# Reading a nanobody interface with a GGDEF domain-containing protein

A glutamine stood in the middle of the binding site, on a helix where both CDR1 and CDR3 of the starting nanobody reached it. The helix belonged to the target, a GGDEF domain-containing protein from Gammaproteobacteria. All structures and outcomes described here were computed, by predicting each complex and assessing its interface, and none was measured.

Target sequence: MIFDSLNTSFRDSMSGLYNEEYFTEVFQREWHRMLRESDTLSIIMVHPHLDIDDPNDQASFKLISEIVESSIKRASDIACRFQSNQIAIGLFNLDPQGTEKIIKRIIDSLDPQSSALFEHVNISIGAVNVLPNSQLHIDKIFQRTEILADMAQLKGKNTYQCESL

Starting nanobody (VHH, 117 residues): EVQLVESGGGLVQPGRSLTLSCAASGSTFSNADMGWYRQAPGKQRELVAAILDGEPLYADSVKGRFTISRDNAKNSIYLQMNSLRPEDTALYYCARFEYTGSFRRYWGQGTQVTVSS

A model of the two together, with the target as the first chain:
Amino acid sequence: MIFDSLNTSFRDSMSGLYNEEYFTEVFQREWHRMLRESDTLSIIMVHPHLDIDDPNDQASFKLISEIVESSIKRASDIACRFQSNQIAIGLFNLDPQGTEKIIKRIIDSLDPQSSALFEHVNISIGAVNVLPNSQLHIDKIFQRTEILADMAQLKGKNTYQCESL
Amino acid sequence: EVQLVESGGGLVQPGRSLTLSCAASGSTFSNADMGWYRQAPGKQRELVAAILDGEPLYADSVKGRFTISRDNAKNSIYLQMNSLRPEDTALYYCARFEYTGSFRRYWGQGTQVTVSS
Repeated sequence: MIFDSLNTSFRDSMSGLYNEEYFTEVFQREWHRMLRESDTLSIIMVHPHLDIDDPNDQASFKLISEIVESSIKRASDIACRFQSNQIAIGLFNLDPQGTEKIIKRIIDSLDPQSSALFEHVNISIGAVNVLPNSQLHIDKIFQRTEILADMAQLKGKNTYQCESL
Repeated sequence: EVQLVESGGGLVQPGRSLTLSCAASGSTFSNADMGWYRQAPGKQRELVAAILDGEPLYADSVKGRFTISRDNAKNSIYLQMNSLRPEDTALYYCARFEYTGSFRRYWGQGTQVTVSS
């Protein structure tokens, strides 16, 4: 168990994703790097609409977390369990088309044929691709991304809404 | 403490119009991001329209029919709803958004809109 604790010091034990604290630290560091290098990044918020205190919903959250992690394959990409019942994804030095491709990969992997738990899964995804500048604040970008996820919910099952700033 | 009070709901016939109002009282944040949600019985609360950094955003189902607007002098936002349909029947909530370490939605009490013959 000591080795498991050391291996998961930055990880959320329930989902296997990074924890929010580590993600936030990495995202802030990458934000300033993209600002300096004039490169774009994306923030993605995944709302699975699950009650993590329900064992079936917890199992679904874990499967969705595995799909997210397998869908982000570049060494720079990072995902975390965010504010208890969400997943946040950071994609660095990636354009809007690449961002949308990753989102579609996540959604396409929610195939009920691969798990019966996905038959009742209905995720909503908000995403912002942005070229950082000194007038943009990270909290406003996160807020915008959360609002886009709320807007995606109205588009149907397993949907997304993206914006480039 | 921020309080949001919706008004302007009512019973209307299909094809008619209503304007909803949301007044913010107490502590107000000029240029705060705000929006309108709706909730039909047995359904989840859904974002219908928002003003983000002064720019409007609409759900596809209401685009072209609904218009969100802001009057900063009155600390109010409005939702002009034209060409109302029975599926627009819902309890409509005003929301103020805030992100200071975590995302929060502050809600009003809601105003009922019923579209029926």

Numbering runs sequentially along each chain and follows no antibody scheme. The glutamine was target Gln143, and its helix also presented Lys140, Arg144, Ile147, Asp150 and Met151, a mix of charged and nonpolar side chains. Each variant was made from the best design so far, called the reference, and compared with it.

## L52I/L57F/F97V

The binder bearing L52I/L57F/F97V was predicted to stick to the target far worse than the reference. In CDR2, Leu52 had rested against target Arg144 and Ile147, and Leu57 against Met151, while Phe97 in CDR3 had covered target Gln143 and Ile147. The variant could not be placed reliably, so its contacts were unknown. All the replacements were nonpolar, which suggested a problem of shape, though none could be blamed individually.

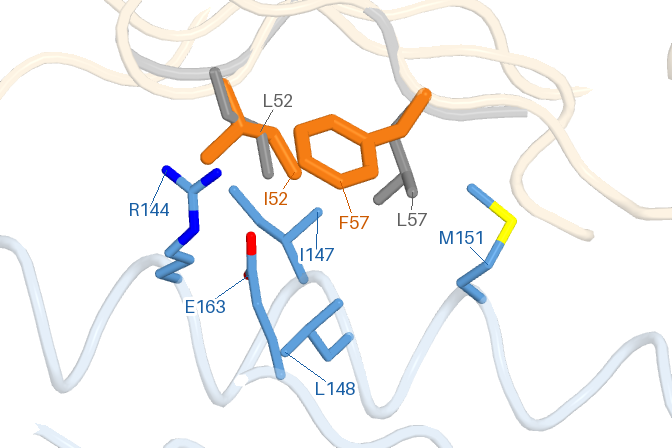
L52I and L57F near target Arg144, Ile147 and Met151, with old side chains in gray, new ones in orange and target residues in blue. These views use one predicted model apiece and draw its polar contacts as dashes; the text goes by what most predictions agree on, which may be fewer bonds.

## F97L

In the model, the F97L variant seemed to bind less strongly than the reference. Binder Leu97 still lay against target Ile147 and made a backbone hydrogen bond to Gln143, but no longer packed against that glutamine. Binder Tyr99 also lost its backbone hydrogen bond to Gln143. Leucine probably covered this part of the helix less fully than a broad ring, and Phe97 stayed.

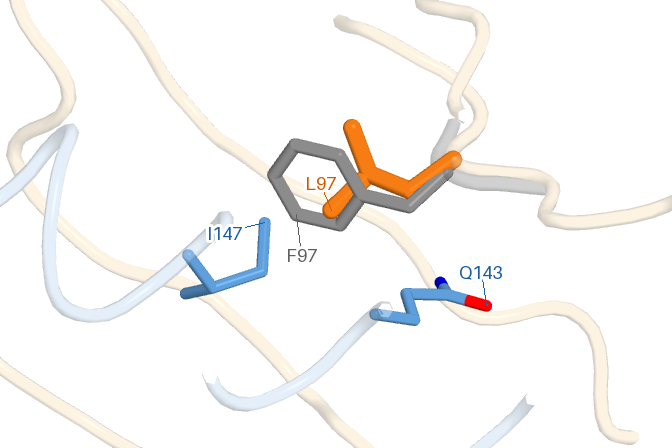
F97L beside target Gln143 and Ile147.

## A50Q/S102D/F103Y

A50Q/S102D/F103Y was evaluated, and this binder was predicted to bind far more weakly than the reference. Ala50 in CDR2 had only grazed target Ile147. In CDR3, Ser102 had leaned on target Gln83, and Phe103 on Gln143, Glu146 and Ile147. No trustworthy arrangement of the complex emerged. Every replacement added bulk, so crowding was plausible, but their effects could not be separated.

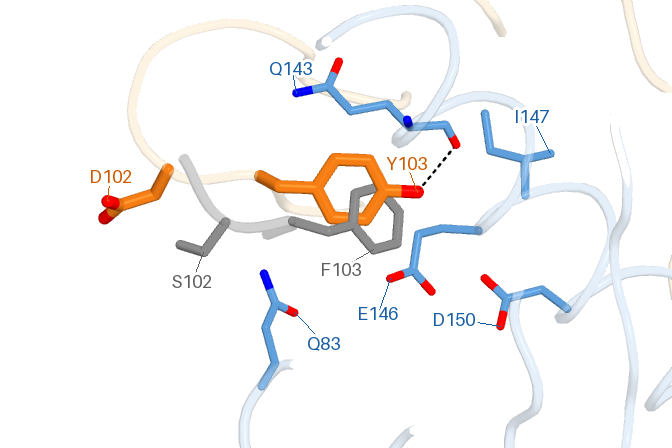
F103Y and S102D with target Gln83, Gln143, Glu146, Ile147 and Asp150.

## D33A/E55D/R105K

Judged against the reference, D33A/E55D/R105K conferred improved predicted binding. In CDR1, Asp33 had formed a salt bridge with target Lys140 and a hydrogen bond to Gln143. Ala33 gave up the bridge and settled against Gln143, bonding to it through the backbone. In CDR2, Asp55 gained a salt bridge to target Arg144, where Glu55 had made no lasting contact. In CDR3, Lys105 kept the arginine's bridge to target Asp150.

Binder Asn31 also gained a backbone hydrogen bond to target Lys140, and binder Ala50 closed onto Ile147. A smaller residue at position 33 may have let the loops approach the helix, although no replacement was tested alone. All three were carried forward.

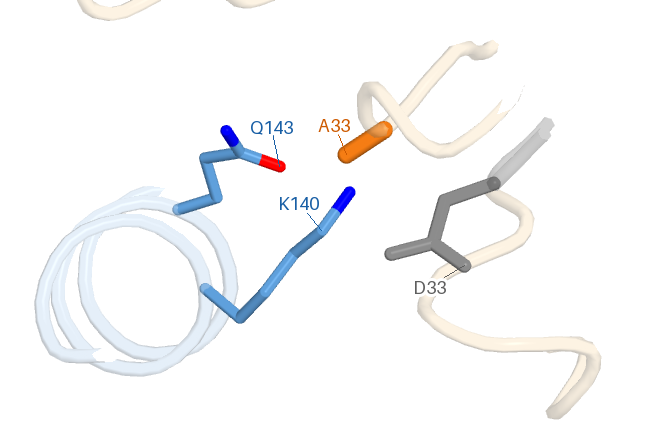
D33A beside target Lys140 and Gln143.

## S102R

The binder bearing S102R was predicted to stick better than the reference. By now this CDR3 position only brushed target Glu20, as either serine or arginine. Binder Tyr99 gained contact with target Ile138, while the bridge from Asp55 to target Arg144 disappeared, as did contacts with target Met151 and Gln153. A positive charge near Glu20 might have helped, but the contacts did not explain the gain. Arg102 joined the reference.

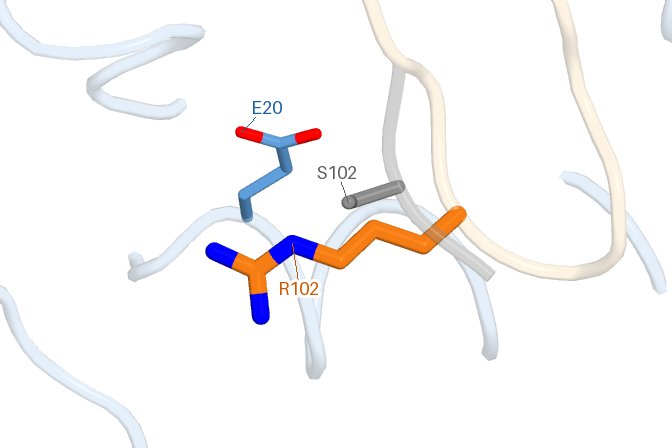
S102R near target Glu20.

## L52Y

The L52Y variant appeared in the prediction to bind less strongly than the reference. Binder Tyr52 kept contact with target Arg144 but exchanged Ile147 for Lys140, and binder Asn31 lost its backbone hydrogen bond to that lysine. The larger, more polar ring probably fitted this spot less well and disturbed the neighbouring loop. Leu52 was retained.

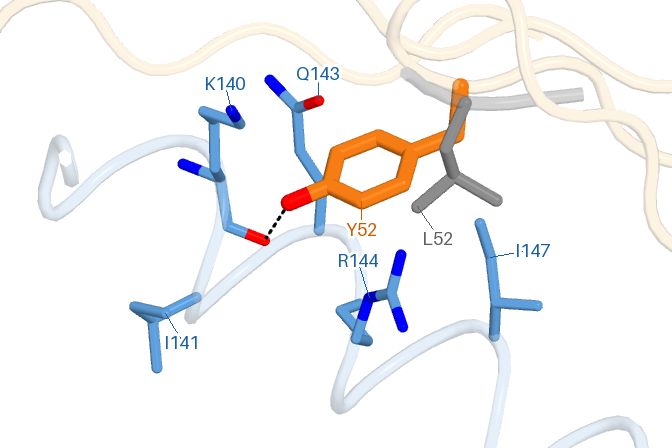
L52Y among target Lys140, Gln143, Arg144 and Ile147.

## F103V

On evaluation, F103V gave far weaker computed binding than the reference. Binder Phe103 had nestled among target Phe82, Gln83, Phe142, Gln143 and Glu146, linking the helix to an adjacent strand and loop. Val103 kept the backbone hydrogen bond to Gln83 but packed only against Phe82 and Glu146. Valine was presumably too short to fill the space, and salt bridges gained elsewhere did not compensate.

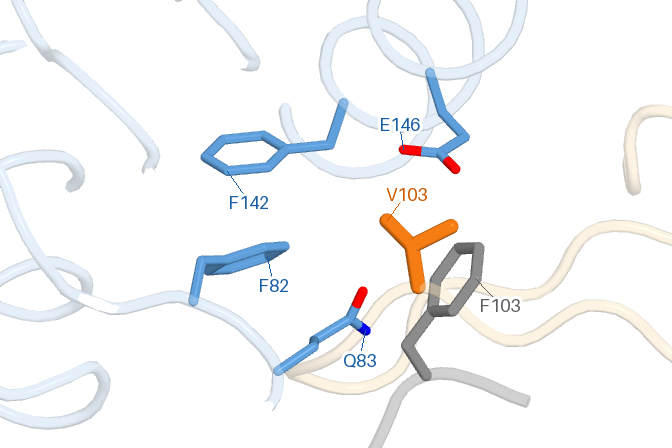
F103V with target Phe82, Gln83, Phe142 and Glu146.

## N31D/D53N/Y58I

Compared with the reference, N31D/D53N/Y58I conferred diminished predicted binding. Binder Asp31 added a salt bridge to target Lys140, while Asn53 lost the bridge and packing that Asp53 had made with the same lysine. Position 58 in CDR2 hardly reached target Met151 before or after. The negative charge may have been better placed at position 53, but the combined replacements left that uncertain, and none was kept.

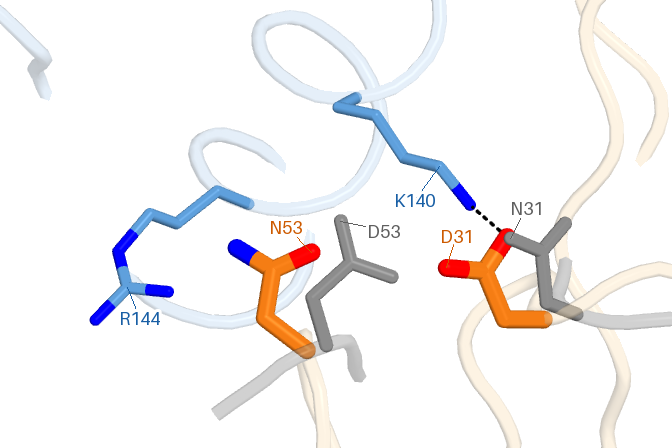
N31D and D53N near target Lys140 and Arg144.

## Y99S

The binder bearing Y99S was expected to stick worse than the reference. In CDR3, Tyr99 had lain against target Thr24, Ile138, Asp139 and Phe142 and made a hydrogen bond to Gln28. Ser99 merely skimmed Asp139 and Gln143, and binder Phe103 lost its packing against Gln143 and Glu146. So short a side chain probably left the patch uncovered and gave Phe103 less support.

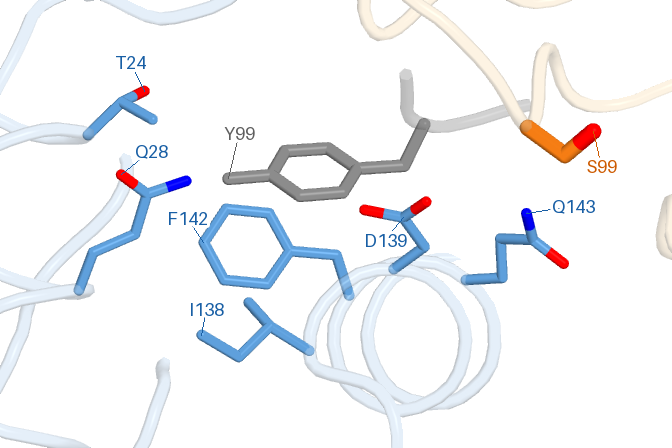
Y99S with target Thr24, Gln28, Ile138, Asp139 and Phe142.

## F103D

As modelled, the F103D variant seemed to bind far less strongly than the reference. Binder Asp103 held no stable contact where the ring had sat among target Phe82, Phe142 and their neighbours, and the nanobody shifted on the target. Aspartate was likely both too small and poorly suited chemically, bringing a negative charge toward aromatic side chains and the acidic target Glu146.

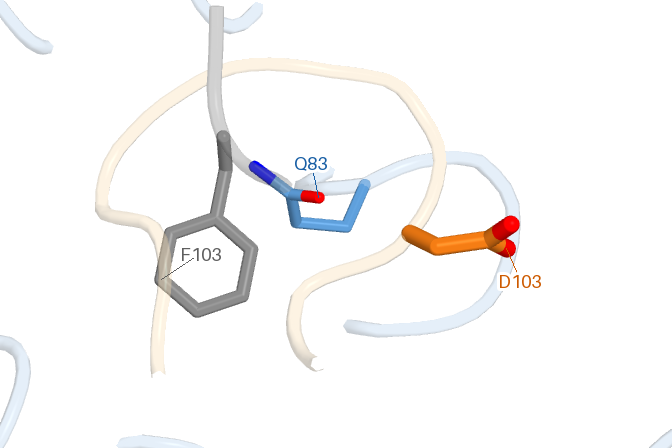
F103D near target Gln83.

## N31D/A33N/R102S

N31D/A33N/R102S was evaluated, and its predicted binding was far weaker than that of the reference. Binder Asp31 preserved the backbone hydrogen bond to target Lys140, and Ser102 leaned on target Gln83. Binder Asn33 made a hydrogen bond to target Gln143 but lost alanine's packing there, and Ala50 came away from target Ile147. Extra bulk at position 33 may have held the loops off the helix, although the variant also undid the favorable S102R, so the blame could not be assigned.

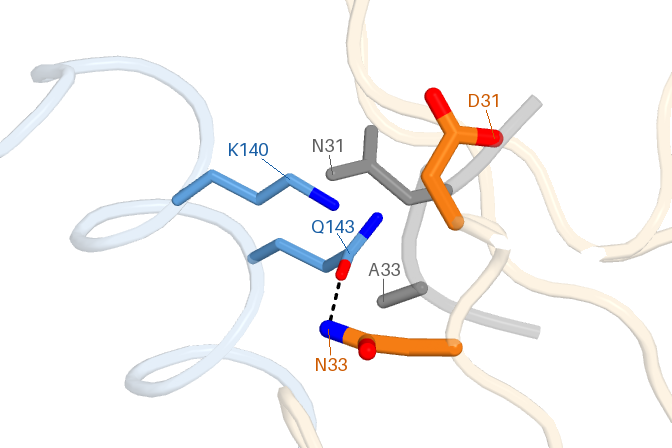
A33N and N31D beside target Lys140 and Gln143.

## A33I

Judged against the reference, A33I greatly diminished predicted binding. Binder Ala33 had sat directly against target Gln143, close enough for a backbone hydrogen bond, whereas the isoleucine variant yielded no dependable placement. This single replacement supported the inference that there was little room for a bulky, branched side chain here.

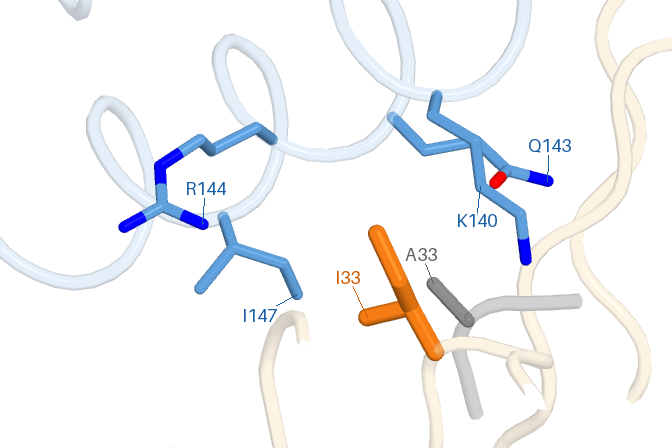
A33I with target Lys140, Gln143, Arg144 and Ile147.

## G101R

The binder bearing G101R was predicted to stick about as well as the reference. Gly101 in CDR3 had scarcely met target Thr24, and Arg101 found no consistent partner. Nearby, binder Phe103 moved its backbone hydrogen bond from target Gln83 to Glu20, and Tyr99 lost contact with target Gln28 and Ile138. The arginine probably faced solvent, where its size mattered little. It was not adopted.

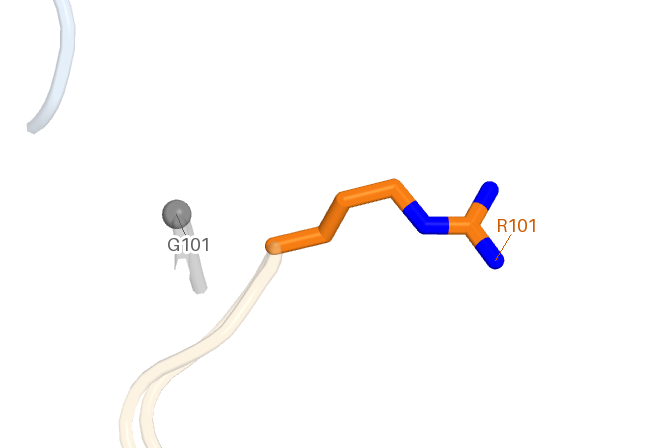
G101R in the binder, with no target residue near enough to be drawn.

## D53N/F97W/Y99K

The D53N/F97W/Y99K variant seemed, by computation, to bind about as strongly as the reference. Binder Asn53 lost the salt bridge to target Lys140. Trp97 still covered target Gln143 and Ile147, while Lys99 retained only target Asp139 from the tyrosine's partners. The larger ring at position 97, or a long, positive side chain beside Asp139, may have offset the losses, but neither was tested alone. The reference was unchanged.

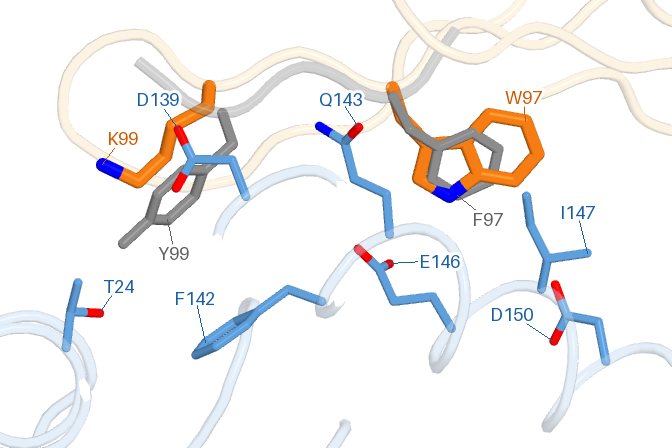
Y99K and F97W with target Thr24, Asp139, Phe142, Gln143 and Ile147.

## Y99F

When Y99F was evaluated, the binder was predicted to bind more strongly than the reference. Binder Phe99 stayed against target Thr24, Asp139 and Phe142, giving up the hydrogen bond to Gln28 and the contact with Ile138. These losses did not explain the improvement. One possibility was that the tyrosine hydroxyl cost more to strip of water than its hydrogen bond repaid. Phe99 was carried forward.

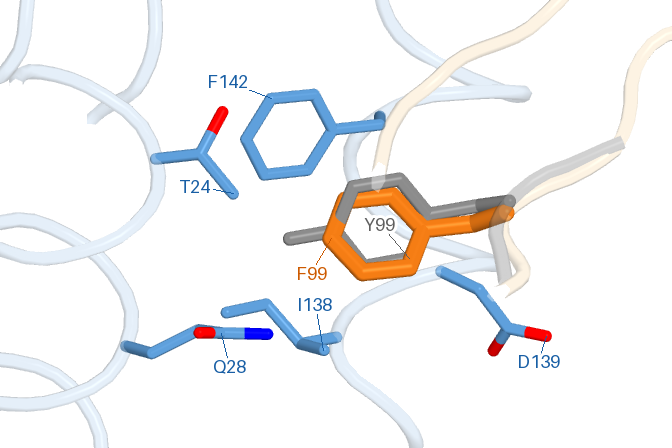
Y99F among target Thr24, Gln28, Ile138, Asp139 and Phe142.

## F99V

Set against the reference, F99V conferred greatly diminished binding in the prediction. Binder Val99 lost the ring's packing against target Thr24, Asp139 and Phe142, making only glancing contact with Asp139 and Gln143. As with serine, the likely fault was insufficient reach, which nonpolar character alone could not remedy.

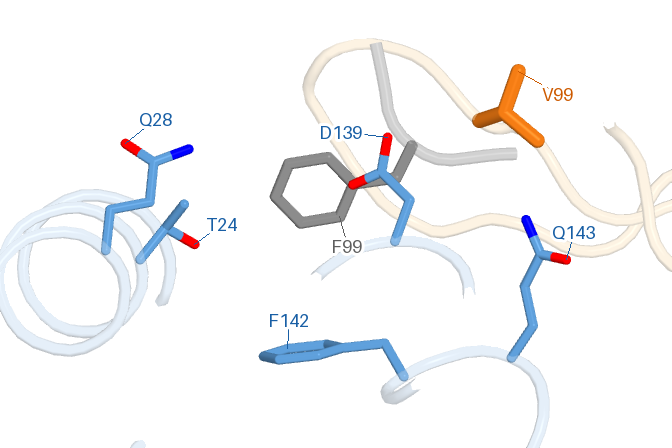
F99V with target Thr24, Asp139, Phe142 and Gln143.

## The resulting design

The best design was the Y99F variant, which carried D33A/E55D/Y99F/S102R/R105K relative to the starting nanobody and was predicted to bind far better than it.

Final sequence: EVQLVESGGGLVQPGRSLTLSCAASGSTFSNAAMGWYRQAPGKQRELVAAILDGDPLYADSVKGRFTISRDNAKNSIYLQMNSLRPEDTALYYCARFEFTGRFRKYWGQGTQVTVSS

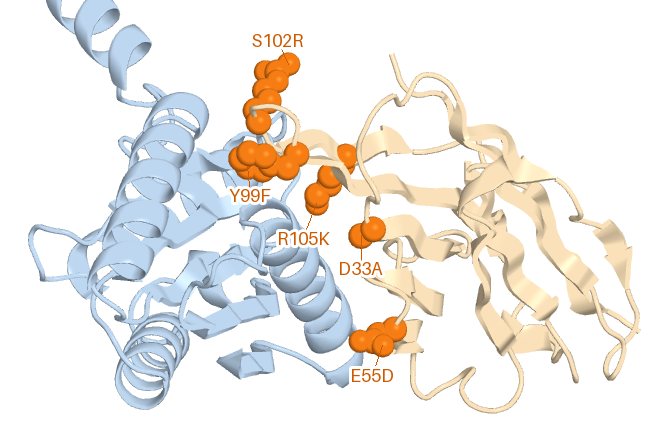
The whole final complex, with the target in pale blue, the binder in pale orange and the side chains that differ from the start as orange spheres.

## What this target wants from a binder

The predictions favored aromatic side chains in CDR3. Binder Phe103 filled the space bounded by target Phe82, Phe142 and Glu146, Phe99 covered target Thr24, Asp139 and Phe142, and Phe97 lay on target Glu146 and Ile147. Single replacements that removed any of these rings weakened predicted binding. At position 99, phenylalanine was preferred to tyrosine, and lysine was tolerated in a combination that included Trp97.

Beside the helix, the predictions favored a small residue, alanine, at binder position 33 against target Gln143, and leucine over tyrosine at position 52 against Arg144. Binder Asp53 paired with target Lys140, though its value was never isolated. Binder Arg102 was favored over serine without a clear structural reason. Asp55 and Lys105 arrived together with Ala33, so their own worth remained unknown; in the final model Lys105 met target Gln86 and Glu146. Framework residues Tyr37, Glu46 and Leu47 covered target Asp150, Met151 and Leu154 but were never varied.

The predictions argued against bulk at binder position 33, short side chains at 99 or 103, and an acid at 103. Overall they favored a close fit of rings and small side chains, and extra salt bridges elsewhere did not rescue variants in which a short side chain replaced a ring.